# Exploring mutations in a minibinder for an SDR family oxidoreductase

The target is an SDR family oxidoreductase from Actinomycetes: MARLDTEGRALAVELAPVRVNVIQPGVIRTELWDRSVPDPEAFLHDAASALLTQRVGTPEEAAAAYLFILDNAYVTGTTLAIDGAAPPTRPPPPSTPAHALGPGTPRFG

The starting binder is: EPVKLEDWDVIIISFGLFDEDARAIRKLLAEAYGAEPAEEEDDEELDELFSDPDHVEVAENEEKGIRIYEAPDGNYILIRQRRR

Computed backbone of the complex, before any changes:
């Protein structure tokens, strides 16, 4: 997985005035879960409980992010997470301004 | 015919999608922007830009200048071209 802020912004700089943006969807209520897990409603309920929105997203909500970027000529060089504020995965945390975080993340190995 | 980079207006890179999520999003974009399934052809300009082969066009709307590609890592790239 590429670092979204760094790679997308670098492309936006390189290709200007072509706009370059990244969308990072979270869990979306689609038919995927009917085939991917034994109990789709339990999976989606559990995923939703971990989100600040307390619900998973819809395909319409994810598509709206694409439409927003397409129709807003001032938007470039950004990464837009559409994920209900999902908790981070177990890999190292994404880059954050130093004043926003304390000491580095413990290593696991 | 491949669309040259200087004719591109906007690129959207979408990470983290599963194939079924991407189909749902493509269907909704098709409804809003009229993108139709395309013959899957490799795009040499995208392959060179991302230094990776097999960027395959999966949907397009010629009137609106929209093309959607599947990248080799399962990501999706939407490109809109400038109208002339």
């Amino acid at each position: 997985m590429a670092r979204l802020d760094t790679e997308g912004r670098a492309l936006a700089v390189e290709l200007a005035p072509v706009r370059v943006n990244v969308i990072q969807p979270g869990v979306i209520r689609t038919e995927l879960w009917d085939r991917s897990v034994p109990d789709p409603e339990a999976f989606l309920h559990d995923a939703a409980s971990a989100l600040l929105t307390q619900r998973v997203g819809t395909p319409e909500e994810a598509a709206a992010a694409y439409l927003f970027i397409l129709d807003n000529a001032y938007v470039t060089g950004t990464t837009l997470a559409i994920d209900g504020a999902a908790p981070p995965t177990r890999p190292p945390p994404p880059s954050t301004p130093a004043h926003a975080l304390g000491p580095g993340t413990p290593r696991f190995g | 015919e491949p669309v040259k980079l200087e004719d591109w207006d906007v690129i959207i890179i979408s990470f983290g999608l599963f194939d079924e999520d991407a189909r749902a999003i493509r269907k909704l974009l098709a409804e809003a922007y009229g993108a139709e399934p395309a013959e899957e052809e490799d795009d040499e300009e995208l392959d060179e830009l991302f230094s990776d082969p097999d960027h395959v066009e999966v949907a397009e709307n010629e009137e609106k200048g929209i093309r959607i590609y599947e990248a080799p890592d399962g990501n999706y790239i939407l490109i809109r071209q400038r109208r002339r």

The structures and binding effects described here are computed predictions rather than measurements.

## D9S and E20Q

Binder Asp9 forms a backbone hydrogen bond with target Arg19, and binder Glu20 rests against target Leu32. If D9S and E20Q were the only changes, would binding remain the same?

Result: No, it is predicted to decrease, so the starting sequence remains the working design. The binder shifts, and its Gln20 reaches target Gly26 and Ile28. Its Ser9 loses the backbone bond, which may loosen the pairing of binder and target strands.

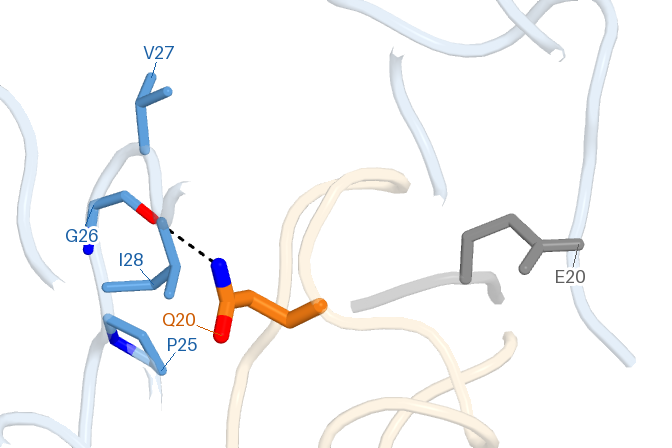
E20Q near target Gly26 and Ile28, old binder overlaid on the new pose, with the old side chain gray, the new orange and target residues blue. Here and below, any dashes link polar atoms that lie close in one sampled model; only those that persist from model to model count as bonds in the text.

## F15Y and L49Y

Binder Phe15 touches target Leu4 and Val22, while binder Leu49 meets target Leu11 and Leu15. Could F15Y and L49Y weaken the interaction?

Result: Yes, weaker binding is predicted, and both are dropped. In a shifted pose, binder Tyr15 lies against target Gln24 and binder Tyr49 has no stable partner. Lost hydrophobic packing, here and elsewhere, is a plausible cause.

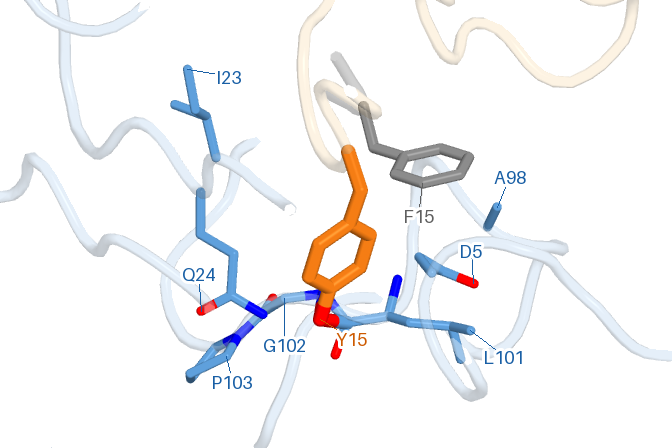
F15Y beside target Asp5, Ile23 and Gln24.

## F15E and L29I

Binder Phe15 contacts target Leu4 and Val22, and binder Leu29, in the first helix, contacts target Tyr66. Assuming the F15E and L29I mutant were built, would it beat the working design?

Result: Most likely, yes. Predicted binding improves, and this becomes the working design. Binder Glu15 keeps the backbone bond to target Ile23 and adds a hydrogen bond to target Gln24, which a phenyl ring cannot offer. Binder Ile29 touches both Tyr66 and Leu67 of the target. Either mutation could explain the gain.

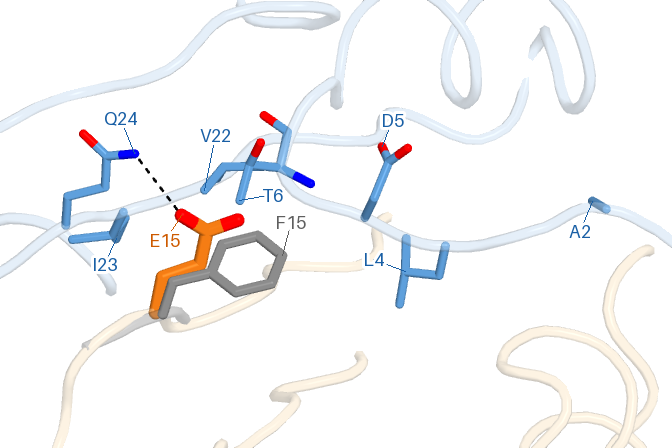
F15E among target Val22, Ile23 and Gln24.

## L17V and F50E

Binder Leu17, in a loop, touches target Pro25, and binder Phe50, in the second helix, touches target Leu4. Is there any binding benefit from L17V and F50E?

Result: None. The pair is a predicted liability and is discarded. Binder Val17 still reaches target Pro25, but binder Glu50 disengages, probably because a charge suits this leucine-rich surface poorly.

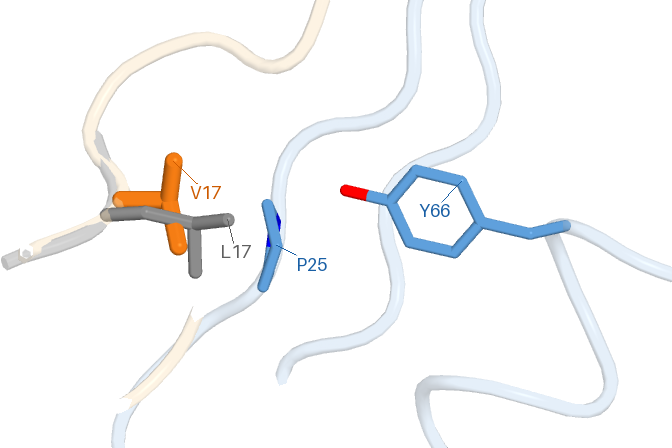
L17V with target Pro25 and Tyr66.

## L17T and L49R

Binder Leu17 and Leu49 lie against target Pro25 and Leu15, respectively. Compared with the working design, does the L17T and L49R mutant bind better?

Result: No, predicted binding declines, and neither is kept. Binder Arg49 forms a salt bridge with target Glu14, while binder Thr17 only grazes target Pro25. The new charge pair apparently cannot repay the lost nonpolar contact.

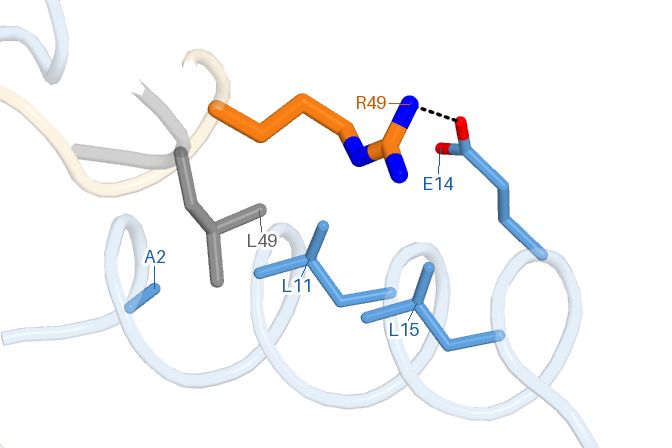
L49R near target Leu11, Glu14 and Leu15.

## E15F and E48R

Binder Glu15 hydrogen-bonds to target Gln24, whereas binder Glu48 has no consistent target contact. Is binding lost with E15F and E48R?

Result: Yes, some predicted binding is lost, so both glutamates stay. The pose moves, binder Phe15 touches target Gln24 without the hydrogen bond, and binder Arg48 remains unengaged. This supports glutamate at position 15, although E48R may contribute.

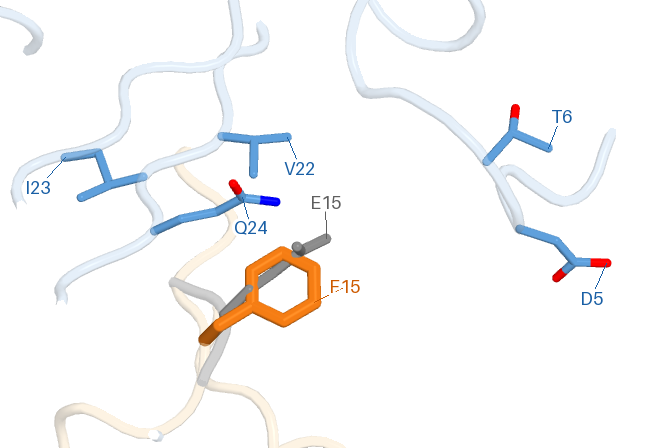
E15F beside target Val22 and Gln24.

## D21H and R82M

Binder Asp21, in the first helix, hydrogen-bonds to target Thr30, while binder Arg82 lacks a steady partner. With only D21H and R82M changed, would binding remain the same?

Result: No, it is expected to decrease, and the mutant is set aside. The binder shifts, its His21 meeting target Ile28 and Trp33 and its Met82 staying free. The bulkier ring may be a poor substitute for aspartate's hydrogen bond.

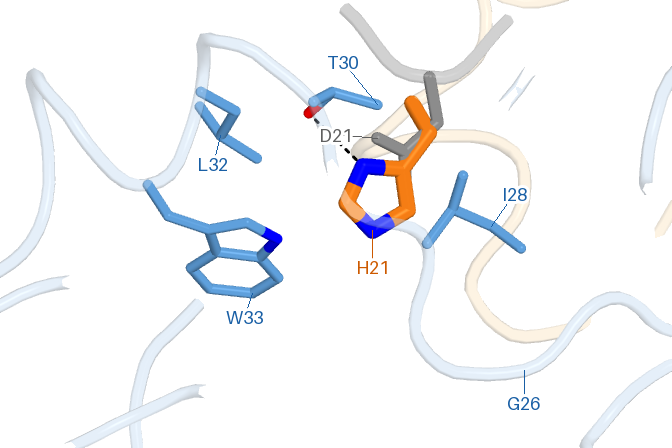
D21H among target Ile28, Thr30 and Trp33.

## I11V and I25L

Binder Ile11 touches target Val18, and binder Ile25 nestles against target Ala62, Ala63 and Tyr66. Could I11V and I25L weaken the interaction?

Result: Unlikely; predicted binding stays similar, and the working design is unchanged. Despite a shifted pose, binder Val11 retains the backbone bonds and touches target Val20, while binder Leu25 keeps only target Tyr66. Both remain hydrophobic, which may explain the tolerance.

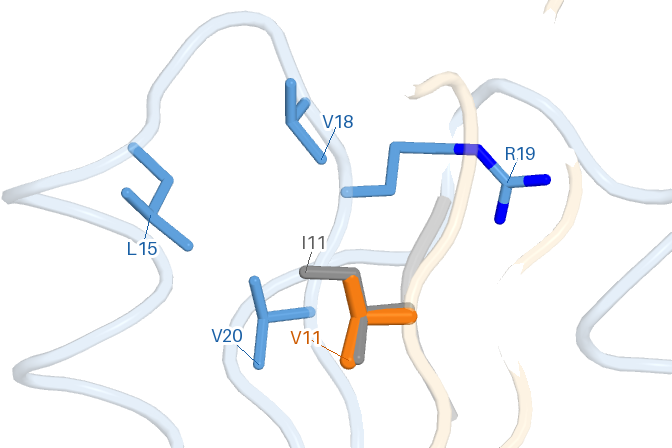
I11V alongside target Val18, Arg19 and Val20.

## E20R and E48R

Binder Glu20 touches target Leu32 and forms a salt bridge with target Arg35; binder Glu48 makes no lasting contact. If built, would the E20R and E48R mutant beat the working design?

Result: Probably not; it is predicted to fall far short and is dropped. The pose shifts, with binder Arg48 still unengaged. Binder Arg20 puts a positive charge beside target Arg35, and replacing attraction with repulsion probably explains much of the loss.

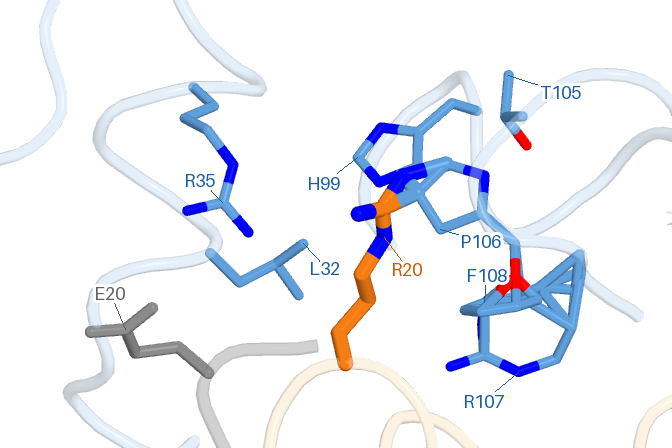
E20R near target Leu32 and Arg35, old binder overlaid on the new pose.

## Y33Q and F50L

Binder Tyr33 covers target Leu67 and Leu70 and hydrogen-bonds to target Asp71. Binder Phe50 meets target Leu4. Do Y33Q and F50L bring any binding benefit?

Result: None; they are a modelled liability and are left behind. The binder moves, its Gln33 holds only target Leu67, and its Leu50 finds no stable contact. Reduced hydrophobic coverage at either site could be responsible.

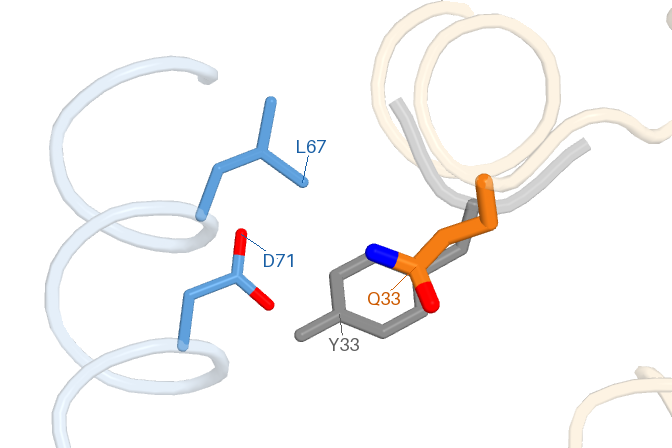
Y33Q near target Leu67 and Asp71, old binder overlaid on the new pose.

## L78S

Binder Leu78, in the fourth strand, leans on target Tyr66. Does L78S improve binding over the working design?

Result: No, computed binding declines, so leucine stays. Binder Ser78 loses that contact, and binder Leu49 and Phe50 lose target Leu15 and Leu4. The larger, nonpolar side chain may both cover the target's ring and support the binder's shape.

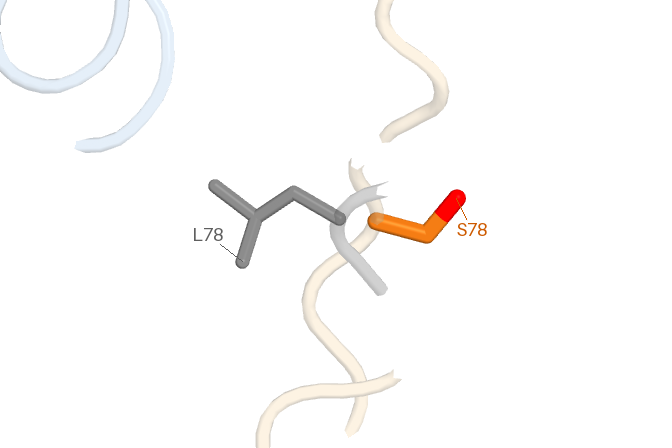
L78S, old binder overlaid on the new pose, with no target residue close enough to draw.

## Y33L

Binder Tyr33, in the first helix, contacts target Leu67, Leu70 and Asp71. Is binding lost with Y33L?

Result: No, a gain is predicted, and Y33L joins the working design. Binder Leu33 keeps both target leucines while giving up the hydrogen bond to target Asp71, and binder Ala24 now touches target Thr30. Together with the glutamine mutant, this suggests that nonpolar fit matters more here than hydrogen bonding.

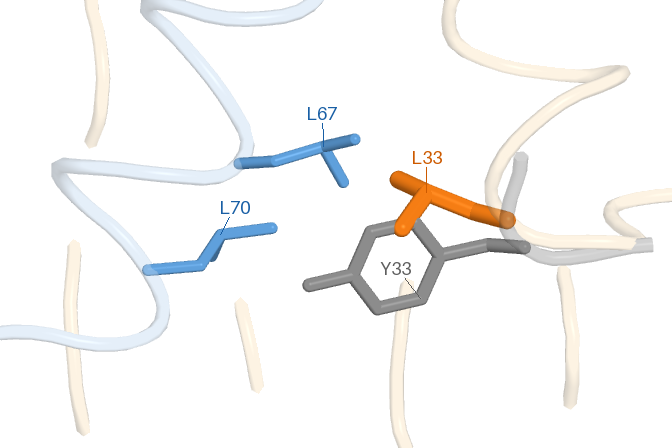
Y33L against target Leu67 and Leu70, old binder overlaid on the new pose.

## V10T and S14G

In the binder's first strand, Val10 touches target Arg19 and Ser14 hydrogen-bonds to target Tyr66. If V10T and S14G were the only differences, would binding remain the same?

Result: Yes, it is predicted to stay about the same, and neither is adopted. Binder Thr10, shaped much like valine, keeps its contact. Binder Gly14 merely brushes target Ile23 and Tyr66, suggesting that serine's hydrogen bond is dispensable.

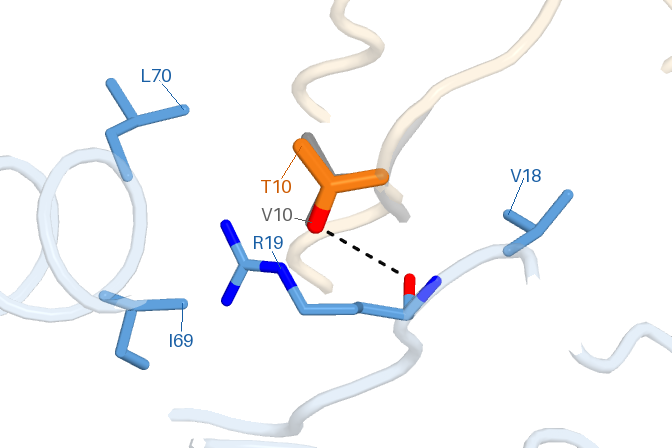
V10T near target Arg19, Ile69 and Leu70.

## Y76L and Q81K

Binder Tyr76 and Gln81, in the fourth strand, have no steady target partners. Could Y76L and Q81K weaken the interaction?

Result: Unlikely; they are predicted to strengthen it, and both enter the working design. Neither new residue consistently touches the target, so the contacts do not explain the gain.

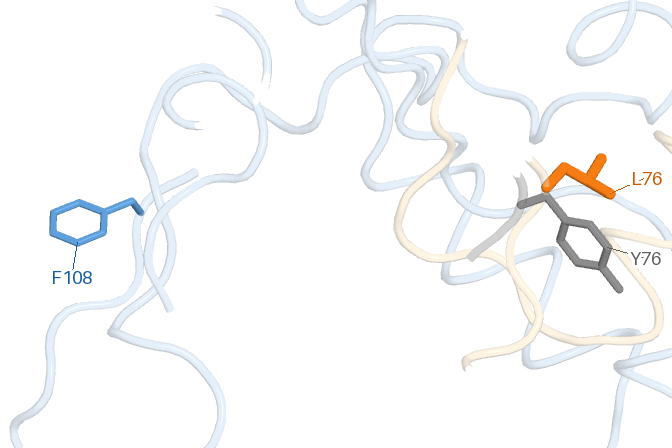
Y76L with target Phe108.

## I12Q and S14N

Binder Ile12 sits among target Ile23, Tyr66, Ile69 and Leu70, and binder Ser14 hydrogen-bonds to that tyrosine. Would the I12Q and S14N mutant, once built, beat the working design?

Result: Probably not; predicted binding is far weaker, and both are rejected. Binder Gln12 hydrogen-bonds to the target backbone at Tyr66 and Leu70 but loses target Ile23, while binder Asn14 makes only glancing contact. A polar amide in this hydrophobic pocket is the likely cost, though asparagine's bulk may add to it.

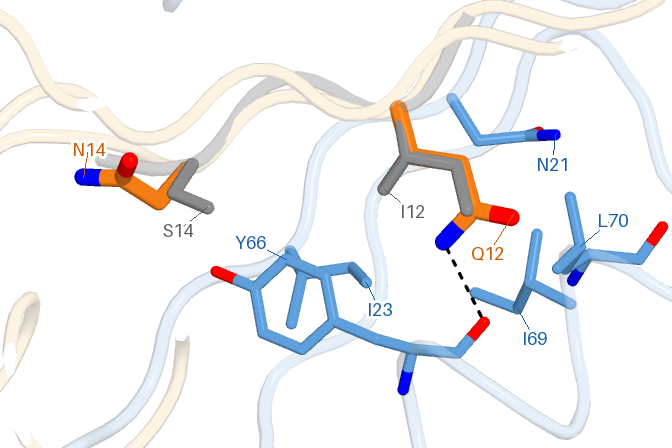
I12Q and S14N among target Ile23, Tyr66, Ile69 and Leu70.

## W8H and I13M

Binder Trp8, in a loop, rests on target Val18, and binder Ile13 forms backbone bonds with target Asn21 and Ile23. Is there any benefit from W8H and I13M?

Result: None. Predicted binding suffers, and the working design stands. Binder Met13 keeps those bonds and touches target Leu11 and Val22, but binder His8 scarcely reaches target Val18. Losing tryptophan's broad surface may outweigh methionine's added packing.

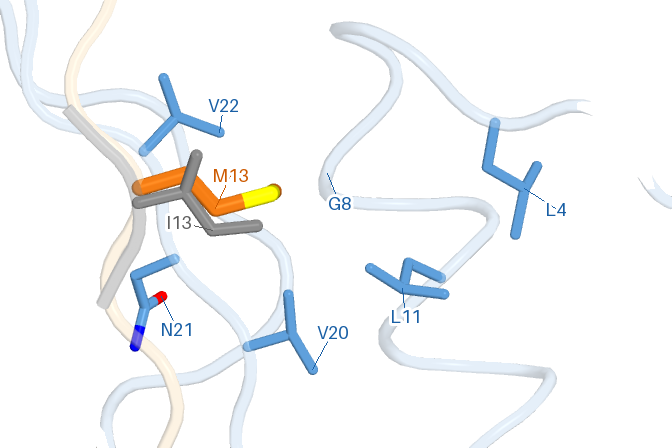
I13M near target Leu11, Asn21 and Val22.

## The final design

The best design carries F15E, L29I, Y33L, Y76L and Q81K and is predicted to bind far better than the start: EPVKLEDWDVIIISEGLFDEDARAIRKLIAEALGAEPAEEEDDEELDELFSDPDHVEVAENEEKGIRIYEAPDGNLILIRKRRR

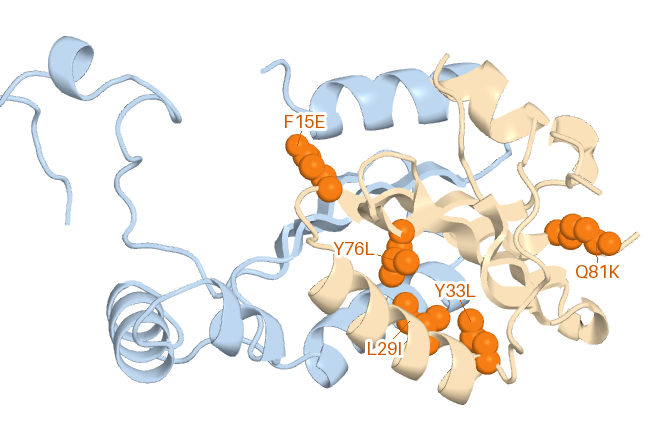
The final complex, target pale blue and binder pale orange, with side chains that differ from the start as orange spheres.

## What this target wants

The predictions favor a binder strand, positions 9 to 15, that pairs with the target backbone at Arg19, Asn21 and Ile23. Along it, they favor hydrophobic Ile12 for the pocket around target Tyr66, and Glu15 for hydrogen bonding to target Gln24.

In the binder's first helix, they favor acidic residues at 20 and 21, facing target Arg35 and Thr30, and aliphatic residues at 25, 29 and 33, covering target Tyr66, Leu67 and Leu70. Binder Trp8, Leu17, Leu49, Phe50 and Leu78 appear worth keeping as hydrophobic support, and Leu76 with Lys81 helps for unclear reasons.

Only Y33L and L78S are tested alone, so the other preferences are less certain. The predictions argue most strongly against mutants with a positive charge facing target Arg35 or with polar amides at binder positions 12 and 14.